# Shaping an antibody against UPF0125 protein HKP03_05495

The target, UPF0125 protein HKP03_05495 from Pseudomonadota: MAADEGRSRIDVEVAYATAEKQRIVKLSVEDGCTVEEAIERSNIRDEFPGLEVNPAAVGVFSRKVPLGHRLRDGDRVEIYRPLIADPKESRRARAKGGATES

The starting antibody Fv: VH: QVQLQQSGPRLVRPSQTLSLTCAISGDSITSEKYFWSWIRQSPSRGLEWLGRTRTALLYLNDYAVSVKSRITVNPDTSRNQFTLQLNSVTPEDTALYYCARIPFIFDDDYNPDSGYWGQGTLVTVSS VL: QSALTQPASVSGSPGQSITISCTGTSSDIGRFDDVNWYQQHPDKAPKVLLYEVSKRPSGVSSRFSGSKSGNTASLTISGLQAEDQADYHCSSLAVGEAWVFGGGTKLTVL

Predicted structure:
Amino acid sequence: MAADEGRSRIDVEVAYATAEKQRIVKLSVEDGCTVEEAIERSNIRDEFPGLEVNPAAVGVFSRKVPLGHRLRDGDRVEIYRPLIADPKESRRARAKGGATES
Amino acid sequence: QVQLQQSGPRLVRPSQTLSLTCAISGDSITSEKYFWSWIRQSPSRGLEWLGRTRTALLYLNDYAVSVKSRITVNPDTSRNQFTLQLNSVTPEDTALYYCARIPFIFDDDYNPDSGYWGQGTLVTVSS
Amino acid sequence: QSALTQPASVSGSPGQSITISCTGTSSDIGRFDDVNWYQQHPDKAPKVLLYEVSKRPSGVSSRFSGSKSGNTASLTISGLQAEDQADYHCSSLAVGEAWVFGGGTKLTVL
Repeated sequence: MAADEGRSRIDVEVAYATAEKQRIVKLSVEDGCTVEEAIERSNIRDEFPGLEVNPAAVGVFSRKVPLGHRLRDGDRVEIYRPLIADPKESRRARAKGGATES
Repeated sequence: QVQLQQSGPRLVRPSQTLSLTCAISGDSITSEKYFWSWIRQSPSRGLEWLGRTRTALLYLNDYAVSVKSRITVNPDTSRNQFTLQLNSVTPEDTALYYCARIPFIFDDDYNPDSGYWGQGTLVTVSS
Repeated sequence: QSALTQPASVSGSPGQSITISCTGTSSDIGRFDDVNWYQQHPDKAPKVLLYEVSKRPSGVSSRFSGSKSGNTASLTISGLQAEDQADYHCSSLAVGEAWVFGGGTKLTVL
């Protein structure tokens, strides 16, 4: 371990939301805990059956990060839902505005 | 060319709801790249971030603690616009209100030139 | 009251350098490198001058530079010009994803 045990505890959050439901789980973890470890320790999947965390779709404070990203005190891990919920809506949006999804 | 055009009343009576609209041209409110924000400015408090909405990736709206109990920011995808509702206003809510497009994900490729502000709407709360 | 503290005013003469401070806490400026500076001329919306403490958008003069140490960020304007007379605002990401602003600084060029 790079950090001293018993000296470095941090408070973090893990958040997920749908149009109907939001949950923010507060955790006390060791300094340097990774995004992946925080998600697993949060048990947020218990609140959202069927949630599959996409490794490319997690972030901290609206910044996408890898699952191995090390957290600091006060960080909020955000689990993002699928990019496209309705292909018809996405095609209509592209046709109207000329915008391209990234 | 992206443009944010604001509209709404300039005078609101105390205890009523302040409602403003920000119309988007040259971009889509459903873009996954951005969230859509309201910011206000007054001589006594300077700039204040009020809140934002996101559409494509995360429905987690965030509102400033000072107004959280009174504020709603809503997207309107059919009109490509978003709104501010601030309930139960007092004279302390008198301010110049701006809407703004803010990058949803800050990453190594962040480009601040992609951020835009509306022209501002001076709202007076008075009897 | 603003969450970040800036001097209310600063003045300088053309050609001089000036520095505007922006002081926060270990929960904002001391925690994150997401400090922005905005320039605002009268009757205009704020314009991003610097982001991520010291990065300049395309088209912003290298006369503008930024730094931070501990809980204090600084904007330095070298070679002061008359058109630099404006209001300057700082902002930072804060714990809980709230953006917080300073109270603003009026720069007068004498």

Numbering is sequential along each chain. Antibody residues carry a VH or VL label, and unlabeled residues belong to the target.

The site combines strands bearing A17, Q22, R76 and E78 with neighboring loops, including F61 to K64, R72 to D75, and Y80 to L83. Each round mutates the best design so far, called the template. The structures and binding effects may be plausible, but all are computed rather than measured.

## CDR-H2 and its surroundings

Round 1 combines VH L58Y, VL E52N and VL V95Y. The leucine rests against A17 and E78, the glutamate forms a salt bridge with R63, and the valine touches G74.

Predicted affinity is about the same, so the template stays. In a shifted pose, VH Y58 only grazes A17, which VH L60 now contacts. VL N52 hydrogen-bonds to R63 and VL Y95 still meets G74, so gains may offset losses.

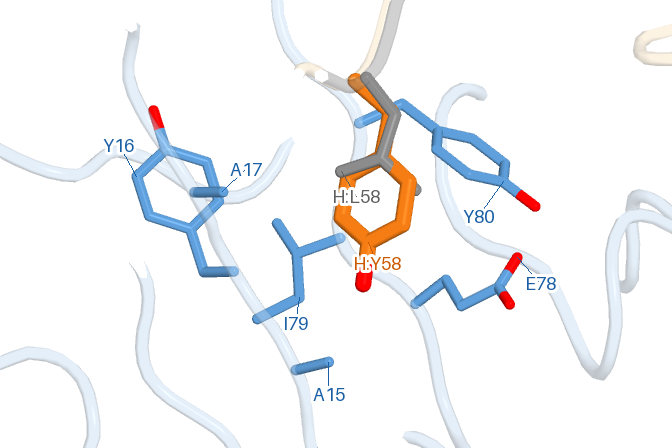
VH L58Y near A17 and E78, with the old side chain gray, the new one orange and target residues blue. Each close-up shows one of several predicted models, with close polar atoms joined by dashes; the text goes by what most predictions agree on, which may be fewer bonds.

Round 2 tries VH L60K, VL R31W and VL G96L. VH L60 touches Q22 and R76, while VL G96 brushes F61 and G74. VL R31 pairs with D75 and hydrogen-bonds to the backbone of R72 and D73.

The variant ranks lower and is dropped. Its placement is too uncertain to read contacts from, though losing the arginine's polar interactions is one possible cause.

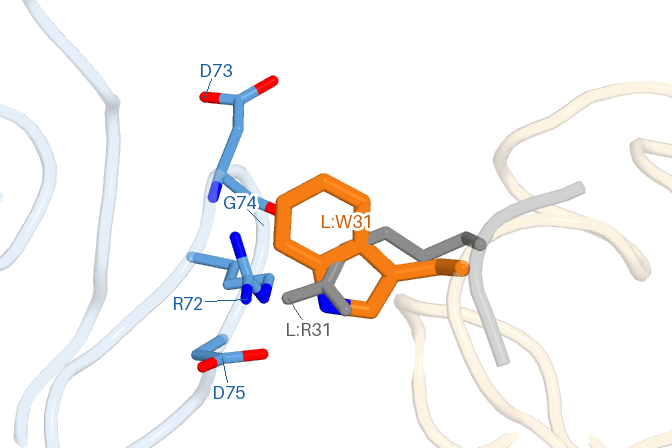
VL R31W overlaid beside R72, D73, G74 and D75.

Round 3 makes VH T30R and VH A56W. The threonine has no lasting contact, and the alanine just reaches R81.

The design scores level with the template and is not kept. As the pose shifts, VH W56 meets L83 while VH L57 leaves it, perhaps an even trade. Added contacts from VH L58 and VH Y59 bring no evident benefit.

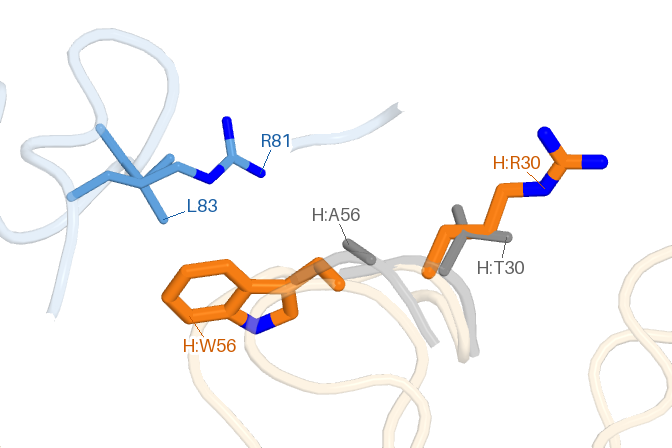
VH A56W and VH T30R, shown with R81 and L83.

Round 4 introduces VH Y59P, replacing a tyrosine that lies against T18 and A19.

Predicted affinity is far higher, and this becomes the template. The proline nestles against A17, T18 and R81 in an adjusted pose. VH L58 gains A15 and VH F106 gains K64, although VH E32 leaves L83 and VH F104 leaves Y80. Proline restricts the backbone and may hold CDR-H2 in a shape that suits this surface.

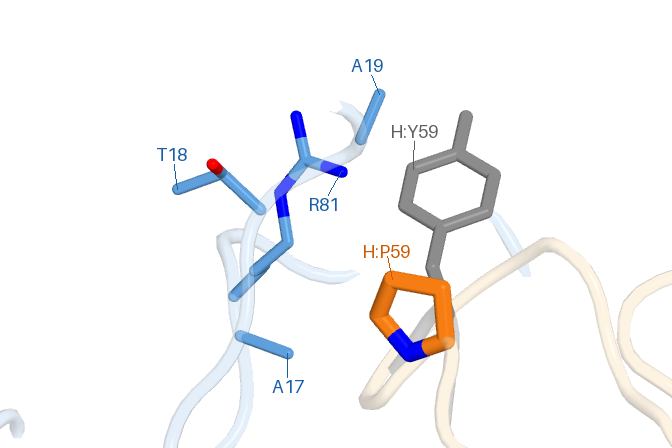
VH Y59P among A17, T18, A19 and R81.

Round 5 follows with VH P59N, exchanging the ring that touches A17, T18 and R81 for a polar amide.

This is expected to be a much weaker binder, so proline stays. The pose moves, and the asparagine trades that packing for a backbone hydrogen bond to Q22. With both tyrosine and asparagine well behind, proline's compact rigidity seems the useful property.

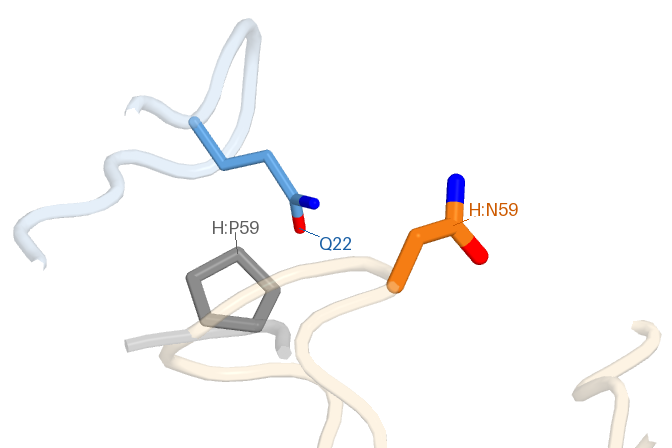
VH P59N next to Q22.

## CDR-H3, CDR-L1 and neighboring loops

Round 6 pairs VH I105L with VL F32L. The isoleucine skims S62 and R63, and the phenylalanine sits against F61.

The pair scores above the template and replaces it. VH L105 now lies against R63, while VL L32 maintains contact with F61. Leucine may fit arginine's hydrocarbon stem better, but neither mutation is tested alone.

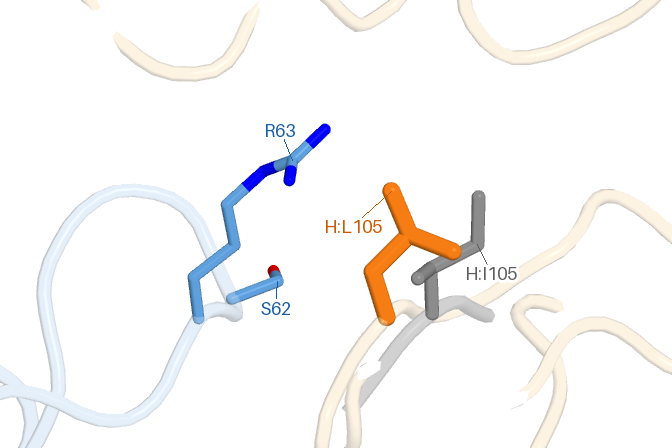
VH I105L beside S62 and R63.

Round 7 brings VH L58N, VH L105D and VL E97L. VH L58 contacts Y16, A17, E78 and Y80, and VH L105 contacts R63. VL E97 touches F61 and R76, close to the similarly charged E78.

The variant ranks far lower and is discarded. No reliable pose emerges. Making two interface leucines polar could sacrifice hydrophobic packing, but the blame cannot be apportioned.

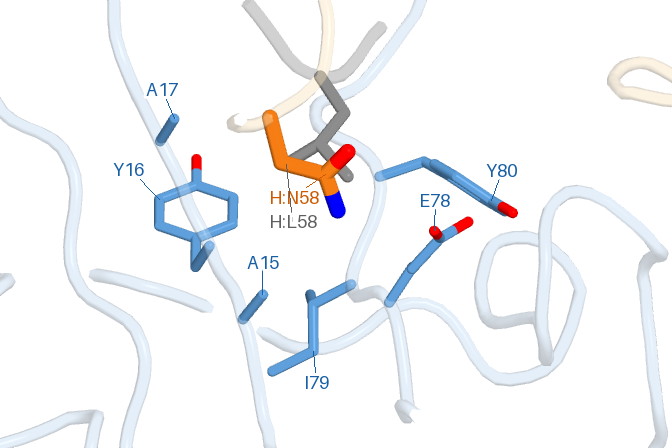
VH L58N with Y16, A17, E78 and Y80.

Round 8 tests VL I29V, at a CDR-L1 position without persistent target contact.

Predicted affinity is essentially unchanged, and the template keeps isoleucine. Valine makes no lasting contact either, so the missing carbon probably matters little.

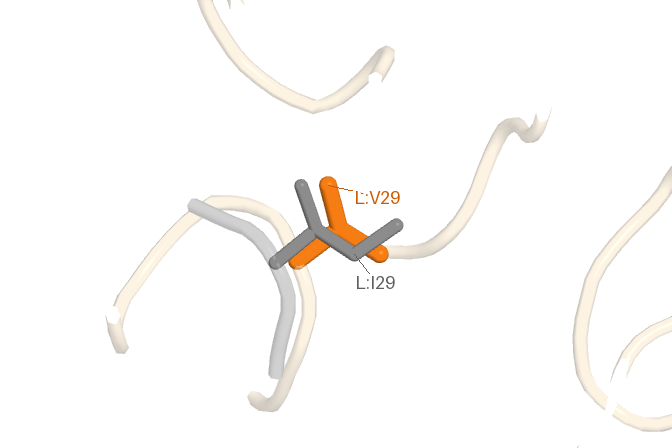
VL I29V, with no target residue near enough to draw.

Round 9 combines VH A56L, VH L58P and VL D34T. The alanine grazes R81, the leucine touches Y16, A17, E78 and Y80, and the aspartate forms a salt bridge with R63.

Together they are predicted to destabilize the complex greatly, and none is kept. VH L56 and VL T34 make only glancing contacts, while VH P58 meets Y16 and Q22 in a shifted pose. The salt bridge from VL D34 disappears, as do the one between VH R54 and E78 and the backbone bond between VH L57 and R81. A distorted CDR-H2 and lost charge pairing may both contribute.

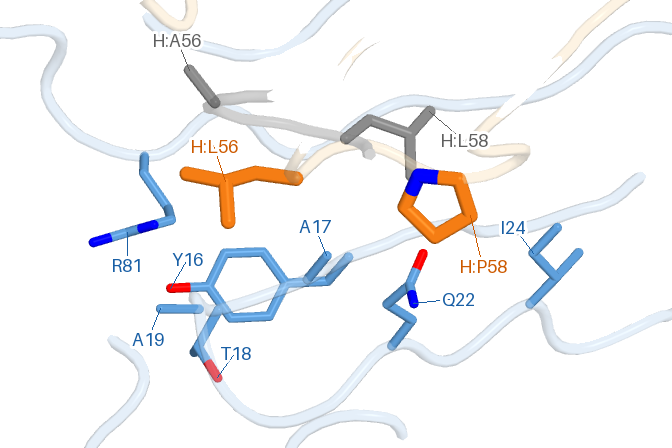
VH L58P and VH A56L near Y16, A17, Q22 and R81.

Round 10 makes VL R31L alone. The arginine lies along R72 despite their shared charge, bonds to the D73 backbone and pairs with D75.

Predicted affinity is much lower, so arginine remains. Leucine scarcely reaches R72 and cannot supply the polar interactions, which apparently outweigh any repulsion between the arginines.

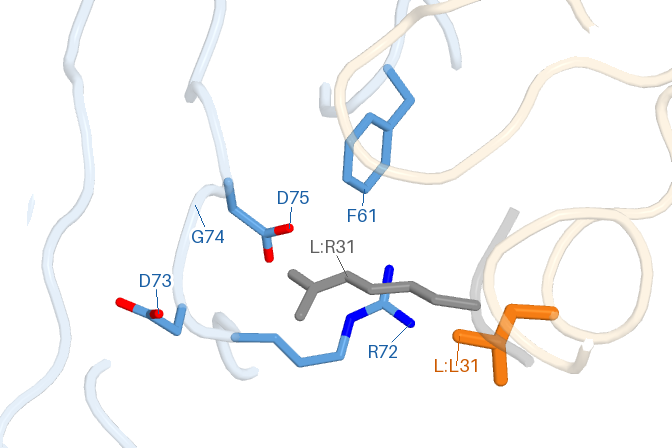
VL R31L facing R72, D73 and D75.

Round 11 tries VH L60R, VH L105G and VL V95S. VH L60 touches Q22 and I24, VH L105 touches R63, and VL V95 touches F61 and G74.

The design scores far below the template and is set aside. Its pose is uncertain, so contacts offer no explanation, though each mutation removes a hydrophobic side chain from the interface.

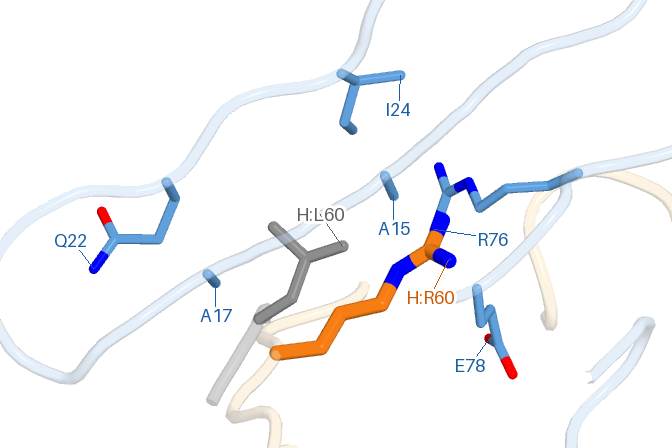
VH L60R overlaid near Q22, I24 and R76.

## Around target F61 and S62

Round 12 makes VH R54Q, VL V95I and the reversion VL L32F. The arginine forms a salt bridge with E78, the valine meets F61 and G74, and the leucine meets F61.

This is expected to be a stronger binder, and all three mutations carry forward. VL F32 and VL I95 preserve their predecessors' contacts. VH Q54 disengages, while VH T55 and VH A56 gain backbone hydrogen bonds to R81. CDR-H2 may settle better without the salt bridge, but the credit belongs to the set.

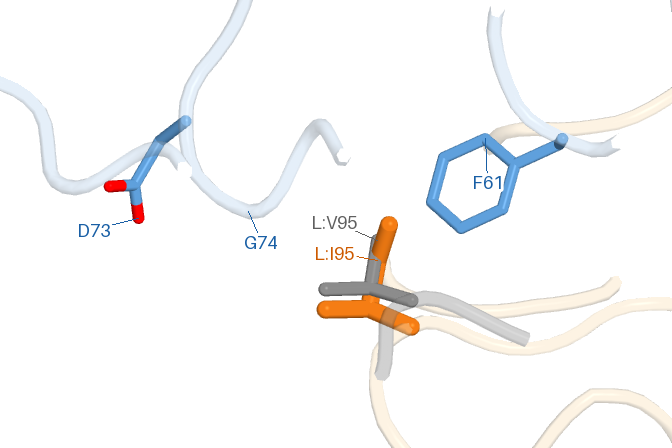
VL V95I with F61, D73 and G74.

Round 13 introduces VH G115E, at a CDR-H3 glycine with no regular target partner.

The mutation is predicted to stabilize the complex and joins the template. The glutamate also lacks a partner, yet VH L105 gains backbone hydrogen bonding to S62, and VH F106 settles against that serine. VL I95 loses F61. The benefit is presumably indirect, perhaps through the shape of CDR-H3.

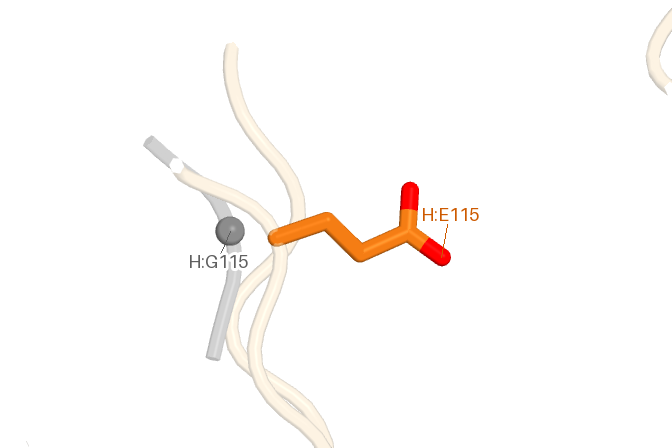
VH G115E, with no target residue within drawing range.

Round 14 tests VL F32I, replacing the aromatic ring that leans on F61.

It ranks far lower, and phenylalanine stays. Isoleucine loses hold of F61, and CDR-H3 gives up some of its S62 contacts. Since leucine maintains the F61 contact in round 6, the likely problem is isoleucine's branching near the backbone rather than the missing ring alone.

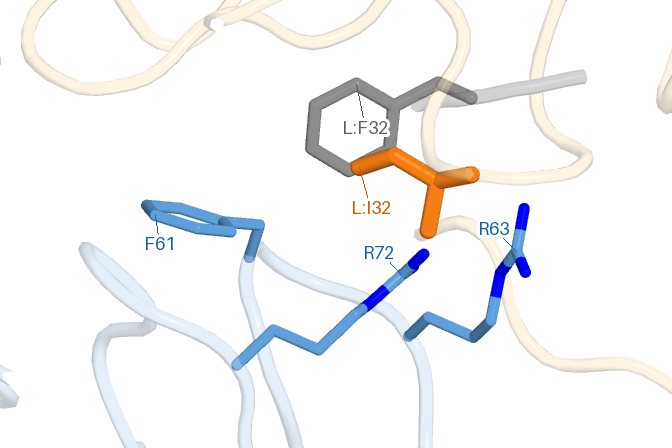
VL F32I near F61, R63 and R72.

Round 15 pairs VH A56S with VL R31E. The alanine's backbone bonds to R81, and the arginine touches R72 while pairing with D75.

Predicted affinity falls sharply, and neither is retained. VH S56 only brushes R81, VL E31 forms a salt bridge with R72 instead, and CDR-H3 loses hydrogen bonds to S62. Alongside round 10, this suggests that the D75 pairing is hard to replace, although the serine may share responsibility.

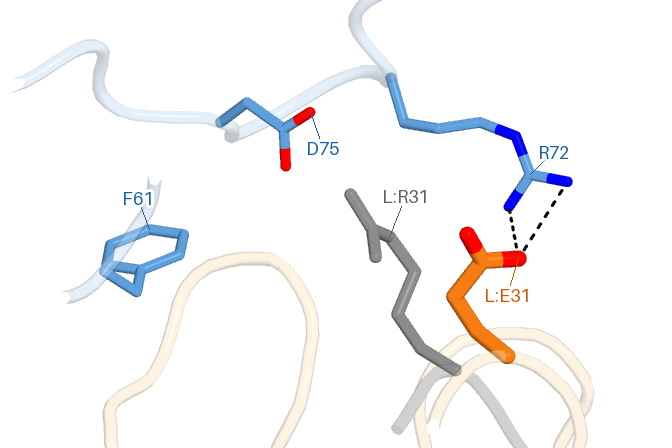
VL R31E with F61, R72 and D75.

Round 16 makes VH F35L, at a CDR-H1 residue resting against S62.

The variant scores below the template, which stands. Leucine loses the contact, the pose shifts, and VH L105 no longer hydrogen-bonds to S62. The larger ring may help seat this target loop against CDR-H3.

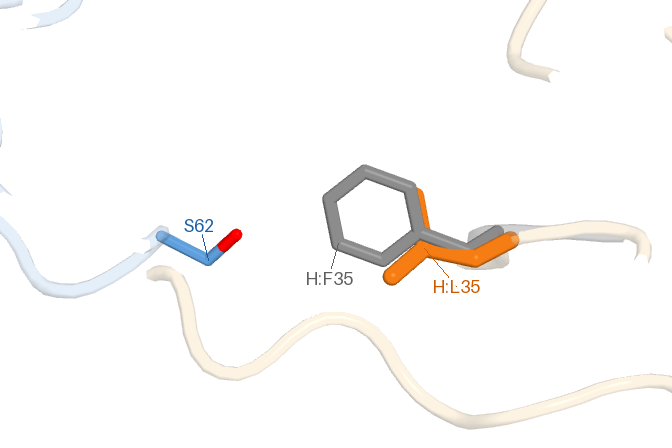
VH F35L beside S62.

## The whole interface

The best design comes from round 13 and carries VH R54Q, VH Y59P, VH I105L, VH G115E and VL V95I. It ranks far above the start, with a confidently predicted interface.

Its sequence: VH: QVQLQQSGPRLVRPSQTLSLTCAISGDSITSEKYFWSWIRQSPSRGLEWLGRTQTALLPLNDYAVSVKSRITVNPDTSRNQFTLQLNSVTPEDTALYYCARIPFLFDDDYNPDSEYWGQGTLVTVSS VL: QSALTQPASVSGSPGQSITISCTGTSSDIGRFDDVNWYQQHPDKAPKVLLYEVSKRPSGVSSRFSGSKSGNTASLTISGLQAEDQADYHCSSLAIGEAWVFGGGTKLTVL

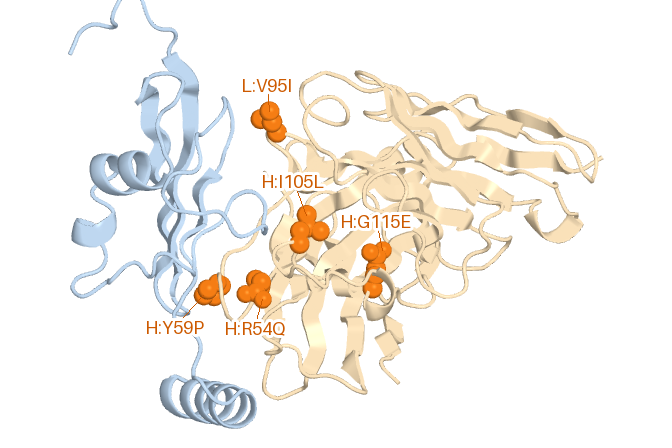
The final complex, with the target pale blue, the binder pale orange and side chains changed from the start as orange spheres.

Along the target's strands and the Y80 to L83 loop, the predictions favor proline at VH 59, flanked by leucines at VH 57, 58 and 60, with backbone hydrogen bonds to R81. Around S62 and R63, they favor phenylalanine at VH 35, hydrophobic residues at VH 105 and 106 whose backbones bond to S62, and glutamate at VH 115 as apparent indirect support.

In VL, they favor arginine at 31 for D75, phenylalanine or leucine at 32 for F61, and probably aspartate at 34 for R63. They argue against replacing VH P59 or VL R31, shrinking VH F35 to leucine, or putting isoleucine at VL 32. Polar replacements for the leucines at VH 58, 60 and 105 also look risky, though that evidence comes only from combined mutations.